# Reviewing a nanobody against a Marasmiaceae ABM domain protein

## The starting design

The starting design is a 120-residue nanobody (VHH) directed at an ABM domain-containing protein from Marasmiaceae.

Target sequence: MATLPETIKYVKGKFILIATVTAKEGKADELQKHLAAVREVANSSQEPGTLTYRTARGFGEESNKFVVVEEYENPAVLAHHASSAQYLALKESGVAAEISIALFDEFQ

Starting nanobody sequence: QVQLVESGGGLVQAGGSLRLSCAASGSTSDLDLMGWYRQAPGKQREVVATSYSGSSTFYADSVKGRFTISRDNDKNTVDLQMNNLKPEDTADYYCRAPGLERIFLGPGYWGQGTQVTVSS

Here is the predicted structure of the unmutated complex.
């Protein structure tokens, strides 16, 4: 189940979000294409408060697993990101079997 | 299930003000993240303002300083106060609630829209 962690209520400003996505059997290449499309819009001027959006795919027997490293100016920006046509297309495609999400405060 | 109903649209002269309201019904946990979007004729839908729980806000550059998003938790409403309106603000305005449970799984919720026309 992929829900926004309740720890979001403690976020005051910038935060890092780590998403781990597992593709359904036989769907990893299609998931990669969707994630790339989401990354392109997330890094565009259409999402001005999305500060970091990077995608990575696992090796070998973990090639059905992906990590997305994200950073947002504040929690309200996440609502905008989750409304993009590319993100909605990913969700409608049904290619992800599991998504987990964790939030982090970057430290120095 | 959440239903969203926009109101407050209409015709206003440039420089005027208008207040849009979005009434939400259903699970209140789905209403922590809400926003306003608009679509002008011939253009793609764009963000206007979003809010998390009334404590964090985000505004498109074109509306900063003129528009204010606010939330009334008692009434389950999210309002958009629009001041110093310009003809460029003419659009259909839509309320959206992505929902905490559905932010990553489903399409979330959209209202049917309310028309704002700003005349010169």
């Amino acid at each position: 189940m992929a829900t926004l962690p309740e720890t979001i209520k403690y976020v005051k400003g910038k935060f890092i979000l780590i998403a781990t996505v597992t593709a359904k059997e036989g769907k990893a290449d299609e998931l990669q294409k969707h994630l790339a499309a989401v990354r392109e819009v997330a890094n565009s001027s259409q999402e001005p408060g999305t500060l970091t959006y990077r995608t990575a795919r696992g090796f070998g027997e973990e090639s059905n697993k992906f990590v997305v490293v994200e950073e947002y100016e504040n929690p309200a920006v996440l609502a905008h990101h989750a409304s993009s046509a590319q993100y909605l297309a990913l969700k409608e495609s049904g290619v992800a079997a599991e998504i987990s999400i964790a939030l982090f405060d970057e430290f120095q | 299930q959440v239903q969203l109903v926009e109101s407050g649209g209409g015709l206003v002269q440039a420089g005027g003000s208008l207040r849009l309201s979005c009434a939400a019904s259903g699970s209140t946990s789905d209403l922590d993240l809400m926003g306003w979007y608009r679509q002008a004729p011939g253009k793609q839908r764009e963000v206007v303002a979003t809010s998390y729980s009334g404590s964090s806000t985000f505004y498109a550059d074109s509306v900063k300083g003129r528009f204010t998003i606010s939330r009334d938790n008692d009434k389950n409403t999210v309002d958009l106060q629009m001041n110093n309106l310009k003809p460029e603000d003419t659009a259909d305005y839509y309320c959206r609630a992505p929902g905490l449970e559905r932010i990553f799984l489903g399409p979330g919720y959209w209202g049917q829209g309310t028309q704002v026309t700003v005349s010169s």

Numbering runs sequentially along each chain, not by an antibody scheme. All structures and changes in binding described here are predictions, not measurements.

The nanobody sits along the target's helical stretch from Pro75 to Ser83. In CDR2, Thr50, Tyr52 and Phe58 gather around target Ala76, while framework residues Tyr37 and Val47 meet target His80. CDR3 spans the target's N-terminal segment and the helix bearing Tyr87 and Lys91.

Each candidate adds mutations to the working design, the best so far, and is compared with it.

## E101R

Binder Glu101, in CDR3, only grazes target Thr3. Benchmarked against the starting design, the E101R candidate ranks higher for predicted binding.

Arg101 forms a salt bridge with target Glu6, although binder Phe104 loses contact with target Ala2 and Leu4. Replacing a negative charge with a long, positive side chain near an acidic residue probably explains the gain. E101R enters the working design.

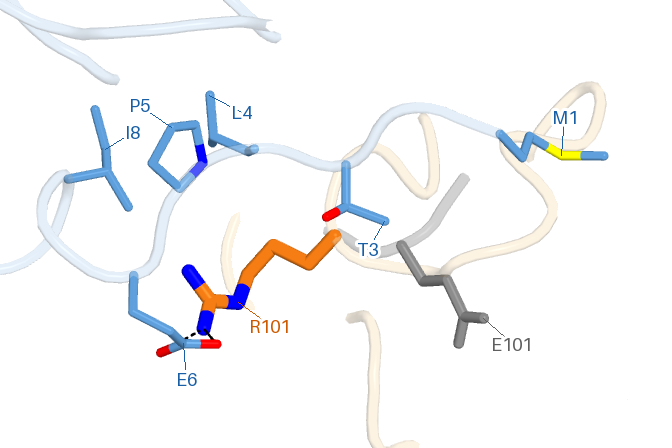
E101R near target Thr3, Leu4 and Glu6, with the old side chain gray, the new one orange and target residues blue. Dashes in these pictures mark polar contacts in a single prediction; the text counts only contacts that most of the models share.

## I103L

In the working design, CDR3 residue Ile103 makes only glancing contact with target Ala2. For I103L, predicted binding to the target is lower.

Leu103 packs against target Leu78, Ala79 and Ala82, but binder Tyr37 loses its hydrogen bond to target His80, and CDR2 gives up some packing. These losses may outweigh the new contacts. Ile103 stays.

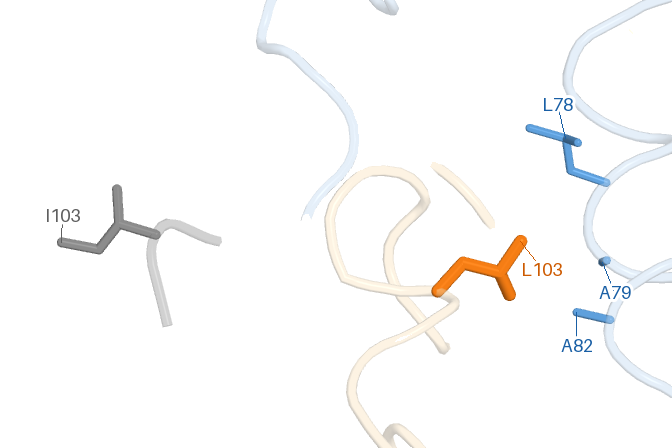
I103L with target Leu78, Ala79 and Ala82, the old binder overlaid on the new pose.

## S55D and S56R

In CDR2, Ser55 has no lasting target contact and Ser56 rests against target Asn74. Together, S55D and S56R greatly strengthen predicted binding.

Asp55 also makes no lasting contact, while Arg56 packs on target Lys12 and Asn74 and hydrogen-bonds to the backbone of Val11 and Lys12. The pose shifts, bringing binder Phe58 against target His80 and pairing the backbones of binder Arg101 and target Leu4. Longer reach at position 56 plausibly helps, but neither mutation is tested alone. Both are carried forward.

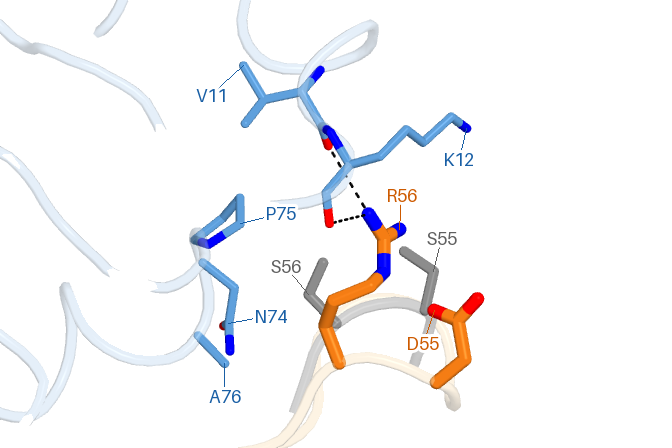
S55D and S56R near target Val11, Lys12 and Asn74.

## Y52I and F104M

Binder Tyr52 lies on target Pro75 and Ala76. Binder Phe104 fills a largely hydrophobic pocket formed by target Leu4, Leu17, His81, Ala82, Tyr87 and Ile101. Relative to the working design, Y52I with F104M makes a much poorer predicted binder.

Ile52 retains only Pro75. Met104 touches Leu4, Leu78 and Tyr87 but misses the rest of the pocket, and CDR2 loses contacts with target Asn74. A flexible methionine may fill this space less well than a ring, though either mutation could be responsible. Neither is kept.

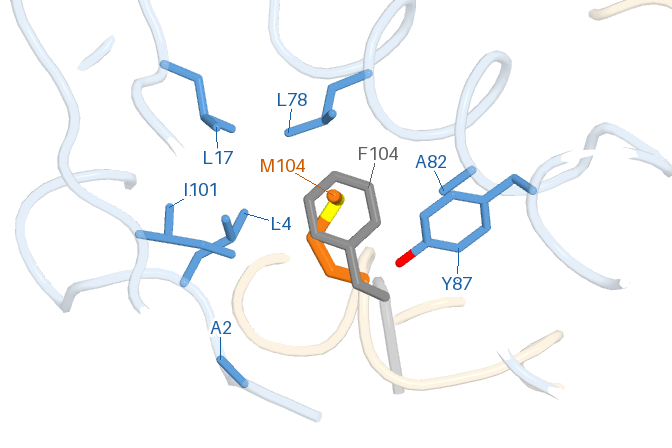
F104M among target Leu4, Leu78, Tyr87 and Ile101.

## R56E and L105V

Binder Arg56 bonds to the backbone of target Val11 and Lys12, while Leu105 in CDR3 covers target Met1, Ala2 and Thr3. Predicted affinity following R56E and L105V, with the working design as reference, increases.

Glu56 still packs on Lys12 and Asn74 and now hydrogen-bonds to the backbone of target Gly13. Val105 releases Met1 but keeps Ala2, Thr3 and a backbone hydrogen bond to target Lys91. A negative charge may suit the neighborhood of Lys12, although no salt bridge appears and the mutations' contributions cannot be separated. Both join the working design.

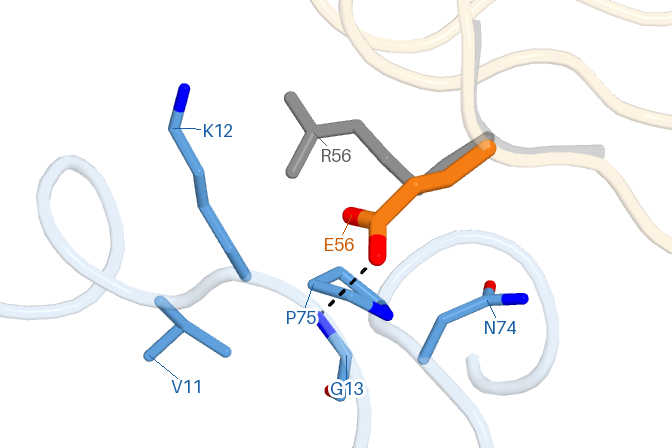
R56E beside target Lys12, Gly13 and Asn74.

## F58K

Binder Phe58, in CDR2, lies across target Ala76, Val77 and His80. If F58K is made, binding is predicted to be far poorer.

The candidate has no reliable pose, so its contacts cannot be read. Lysine probably cannot replace a broad nonpolar ring on this helix face, where its charge would be costly to bury. Phe58 stays.

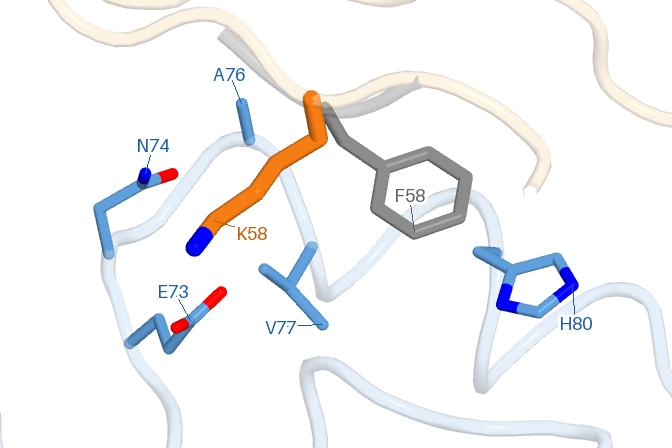
F58K near target Ala76, Val77 and His80, the candidate overlaid on the earlier pose.

## R101E and F104L

Binder Arg101 forms its salt bridge with target Glu6 and packs on Ile8, while binder Phe104 occupies the pocket by target Tyr87. Against the working design, the R101E and F104L candidate ranks lower for predicted binding.

Glu101 keeps the backbone pairing with target Leu4 but puts like charges together at Glu6. Leu104 holds Leu4 and Tyr87 while losing target His81, Ala82 and Ile101. Charge repulsion fits the earlier E101R result, and an underfilled pocket may add to it. Both mutations are dropped.

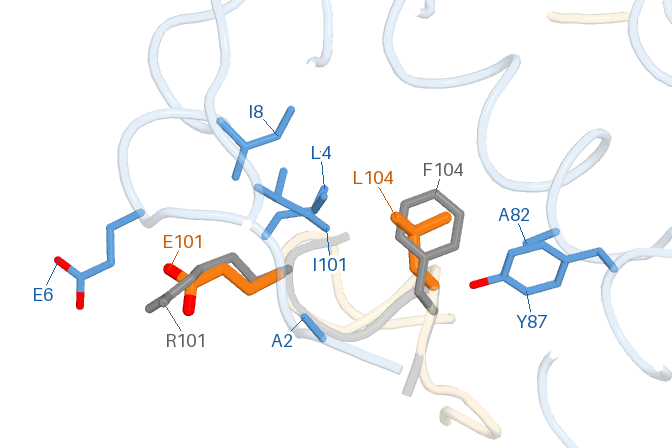
R101E and F104L with target Leu4, Glu6, Tyr87 and Ile101.

## E56R and F58K

Binder Glu56 contacts target Lys12, Gly13 and Asn74, and Phe58 covers target Ala76, Val77 and His80. For E56R with F58K, computed binding is much lower.

No dependable pose emerges. F58K does the same alone, whereas Arg56 is accommodated in an earlier working design, so the lost ring is the likelier cause. The pair is set aside.

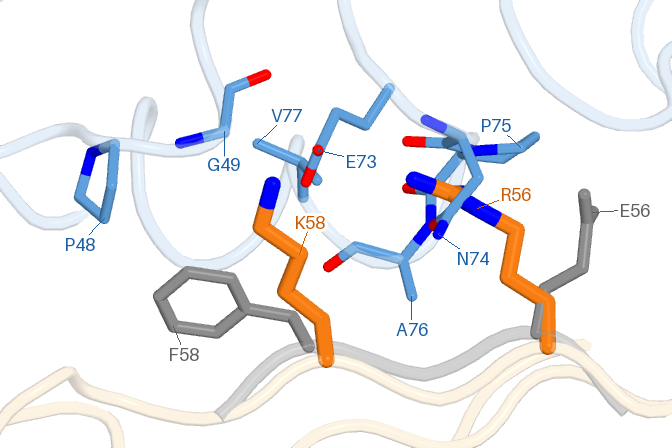
E56R and F58K near target Asn74, Ala76 and Val77, the candidate overlaid on the earlier pose.

## F58K and F104Y

Binder Phe58 rests on the target helix at Val77, and Phe104 sits between target Leu4, Tyr87 and Ile101. F58K and F104Y together sharply weaken predicted binding.

Again the binder cannot be placed with confidence. Because F58K alone is enough for that, this candidate says little about tyrosine at position 104. Neither mutation is retained.

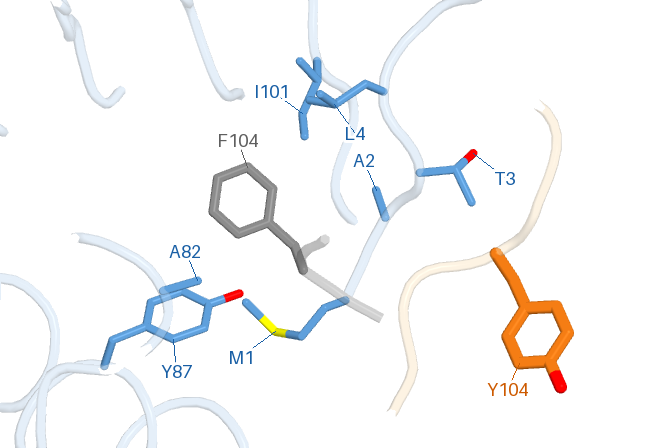
F104Y near target Leu4, Tyr87 and Ile101, the candidate overlaid on the earlier pose.

## G106N

Binder Gly106, in CDR3, just brushes target Lys91. Relative to the working design, G106N makes the nanobody a far poorer binder in the model.

Asn106 finds no stable target contact. Binder Val105 gains target Met1 and binder Tyr52 loses target Ala76, small changes that do not explain so large a drop. The loop may need glycine's backbone freedom. Gly106 stays.

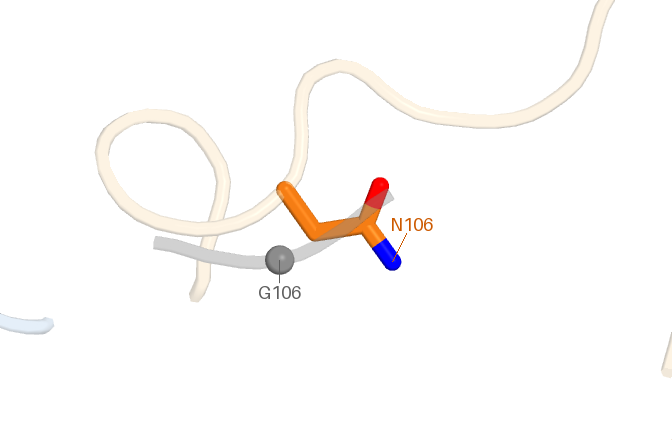
G106N, with no target residue close enough to be drawn.

## G54D and F104Y

Binder Gly54, in CDR2, has no persistent target contact, while Phe104 fills its pocket and bonds through its backbone to target Tyr87. Predicted affinity following G54D and F104Y falls steeply from that of the working design.

Asp54 gains no lasting contact. Tyr104 keeps the same packing partners, but its backbone hydrogen bond goes to target Lys91 instead. The contacts hardly account for the loss, which could reflect a buried hydroxyl or a strained CDR2 loop. Both mutations are discarded.

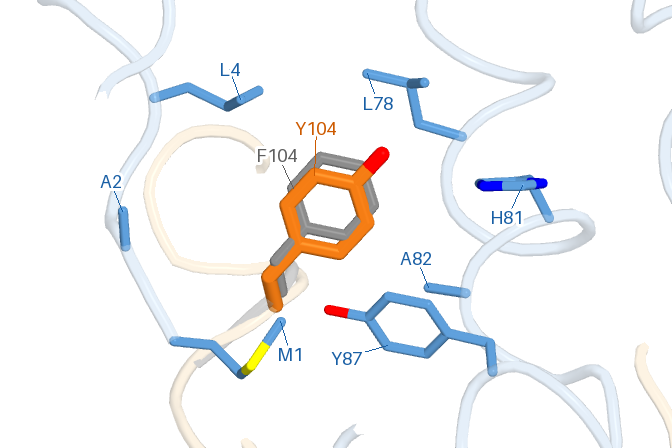
F104Y among target Leu4, His81, Ala82 and Tyr87.

## F104Y

Binder Phe104 packs against target Leu4, His81, Ala82, Tyr87 and Ile101. If F104Y is made alone, binding is expected to be much poorer.

Tyr104 retains only Tyr87 and Ile101 and loses the backbone hydrogen bond. The added hydroxyl is thus enough to cause a large predicted loss, probably because this snug, largely nonpolar pocket accommodates it poorly. Phe104 stays.

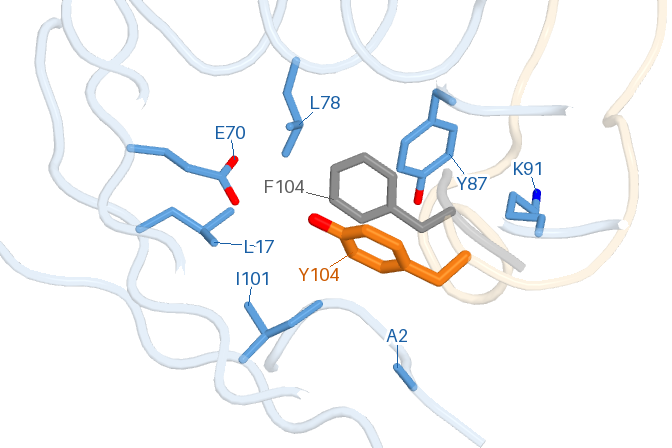
F104Y with target Leu17, Glu70, Tyr87 and Ile101.

## T57I and F104Y

Binder Thr57, in CDR2, makes a backbone hydrogen bond to target Asn74, and Phe104 sits in its pocket. Benchmarked against the working design, the T57I and F104Y candidate ranks far lower for predicted binding.

Ile57 loses that bond and only skims target Ala76. Tyr104 touches target Leu4, Tyr87 and Ile101 but misses His81 and Ala82. F104Y alone could account for the result, leaving the effect of T57I unclear. Neither is adopted.

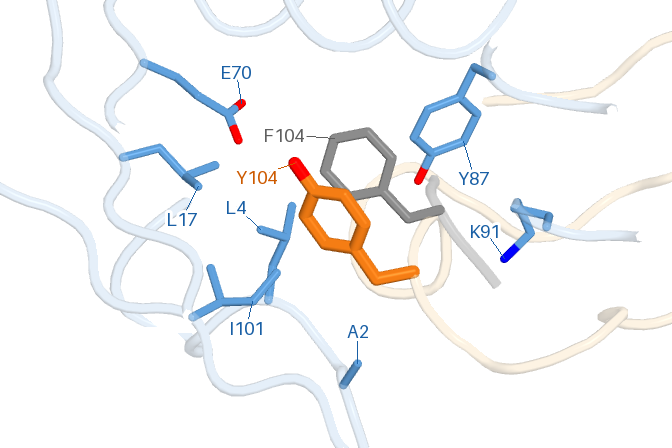
F104Y near target Leu4, Tyr87 and Ile101.

## T50F and G106L

Binder Thr50 hydrogen-bonds to the backbone of target Ala76, and Gly106 lightly touches target Lys91. For T50F with G106L, modeled binding is far lower.

Phe50 trades the hydrogen bond for packing on target Ala79 and His80, and Leu106 meets target Leu88 and Lys91. Meanwhile, binder Leu33 and Tyr52 both lose Ala76. The added bulk may disturb the fit, and a need for glycine at 106 would also agree with G106N. Both mutations are left behind.

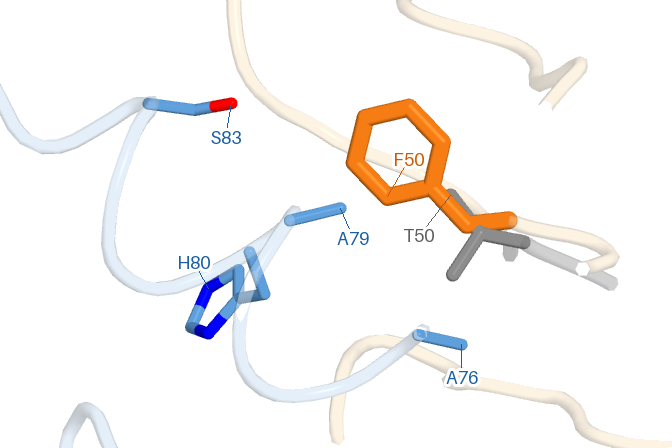
T50F beside target Ala76, Ala79 and His80.

## L33M and L100E

Leu33, in CDR1, touches target Ala76, while Leu100, in CDR3, nestles among target Leu4, Ile8, Pro75 and Leu78. Combining L33M and L100E greatly weakens predicted binding.

The pose shifts and Met33 meets target Ala79. Glu100 has no sustained contact, and binder Arg101 loses its salt bridge to target Glu6. A carboxylate in a hydrophobic patch is the likelier culprit, though it is not tested alone. Both leucines stay.

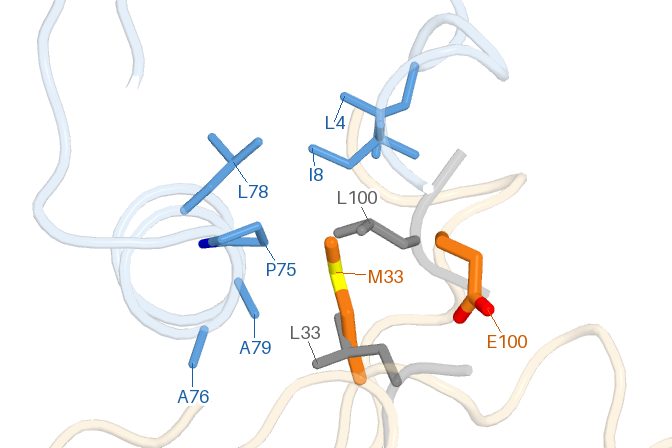
L33M and L100E near target Leu4, Ile8, Pro75, Ala76 and Ala79.

## Y52V and T57I

Binder Tyr52 packs on target Pro75 and Ala76, and the backbone of Thr57 bonds to target Asn74. Relative to the working design, Y52V with T57I gives a roughly equivalent predicted binder.

Val52 keeps both packing partners and Ile57 keeps the backbone bond, so neither original side chain appears essential. This also points toward F104M as the larger problem in its earlier pairing with Y52I. With no clear gain, the working design is unchanged.

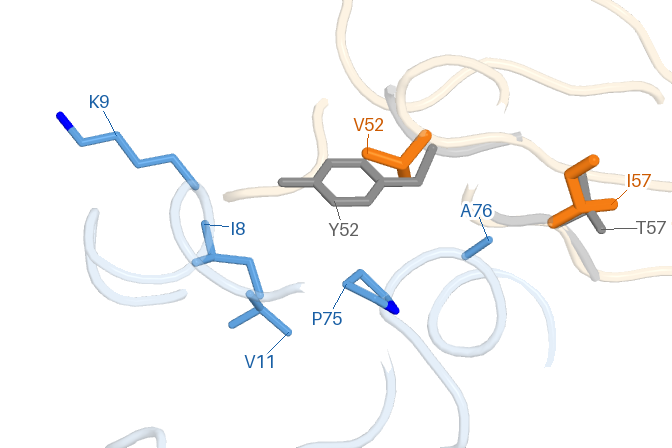
Y52V and T57I with target Ile8, Pro75 and Ala76.

## I103F and F104M

Binder Ile103 now packs against target Leu78 and Ala79, next to Phe104 in its pocket. Predicted affinity following I103F and F104M drops far below that of the working design.

The model finds no trustworthy pose. Crowding at 103 and loss of the ring at 104 are both plausible causes, but they cannot be told apart. Neither mutation is kept.

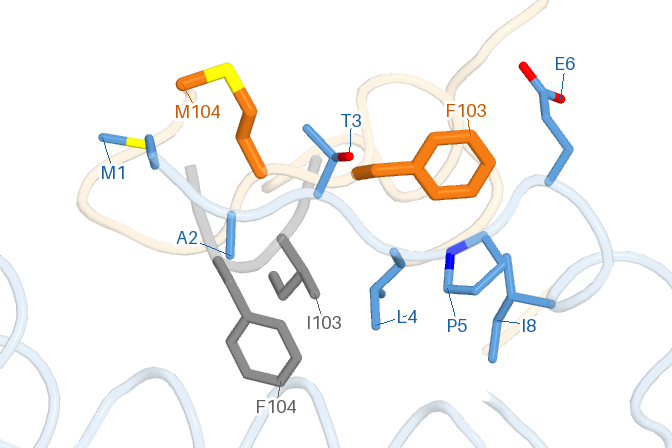
I103F and F104M near the target's N-terminal residues, including Ala2, Leu4 and Glu6.

## The final design

The best design overall comes from the R56E and L105V candidate and differs from the start by S55D, S56E, E101R and L105V. Its predicted binding is far better than the starting design's, and its interface is modeled with confidence.

Final nanobody sequence: QVQLVESGGGLVQAGGSLRLSCAASGSTSDLDLMGWYRQAPGKQREVVATSYSGDETFYADSVKGRFTISRDNDKNTVDLQMNNLKPEDTADYYCRAPGLRRIFVGPGYWGQGTQVTVSS

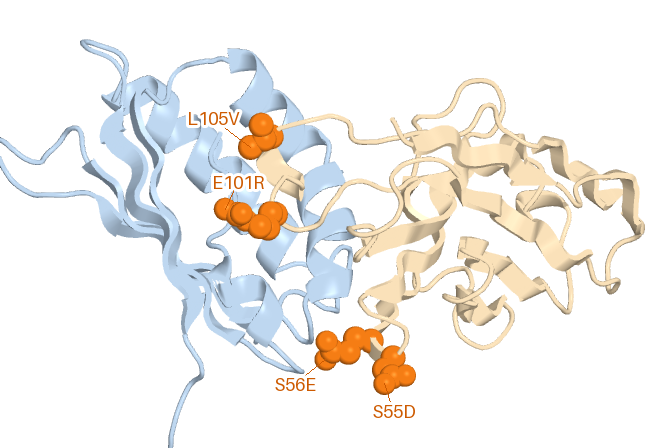
The final complex, with the target pale blue, the binder pale orange and side chains that differ from the start as orange spheres.

## What this target wants from a binder

The predictions favor two phenylalanine anchors: binder Phe58 across target Ala76, Val77 and His80, and binder Phe104 in the pocket lined by target Leu4, Tyr87 and Ile101. Between them, they favor nonpolar packing from Leu100 and Ile103 around target Leu78, and a small hydrogen-bonding residue at 50, although the evidence for positions 50 and 100 comes from paired mutations.

At the edges, they favor arginine at binder position 101, opposite target Glu6, and a polar side chain at 56 long enough to reach the target backbone around Lys12. Asp55 and Val105 belong to improved pairs but have no demonstrated benefit of their own. Positions 52 and 57 look more permissive, accepting valine and isoleucine together.

The clearest things to avoid, by these predictions, are lysine at 58, tyrosine at 104, leucine at 103, glutamate at 101 and asparagine in place of Gly106. Every candidate that replaces Phe104 or Gly106 ranks lower, so both are best left in place.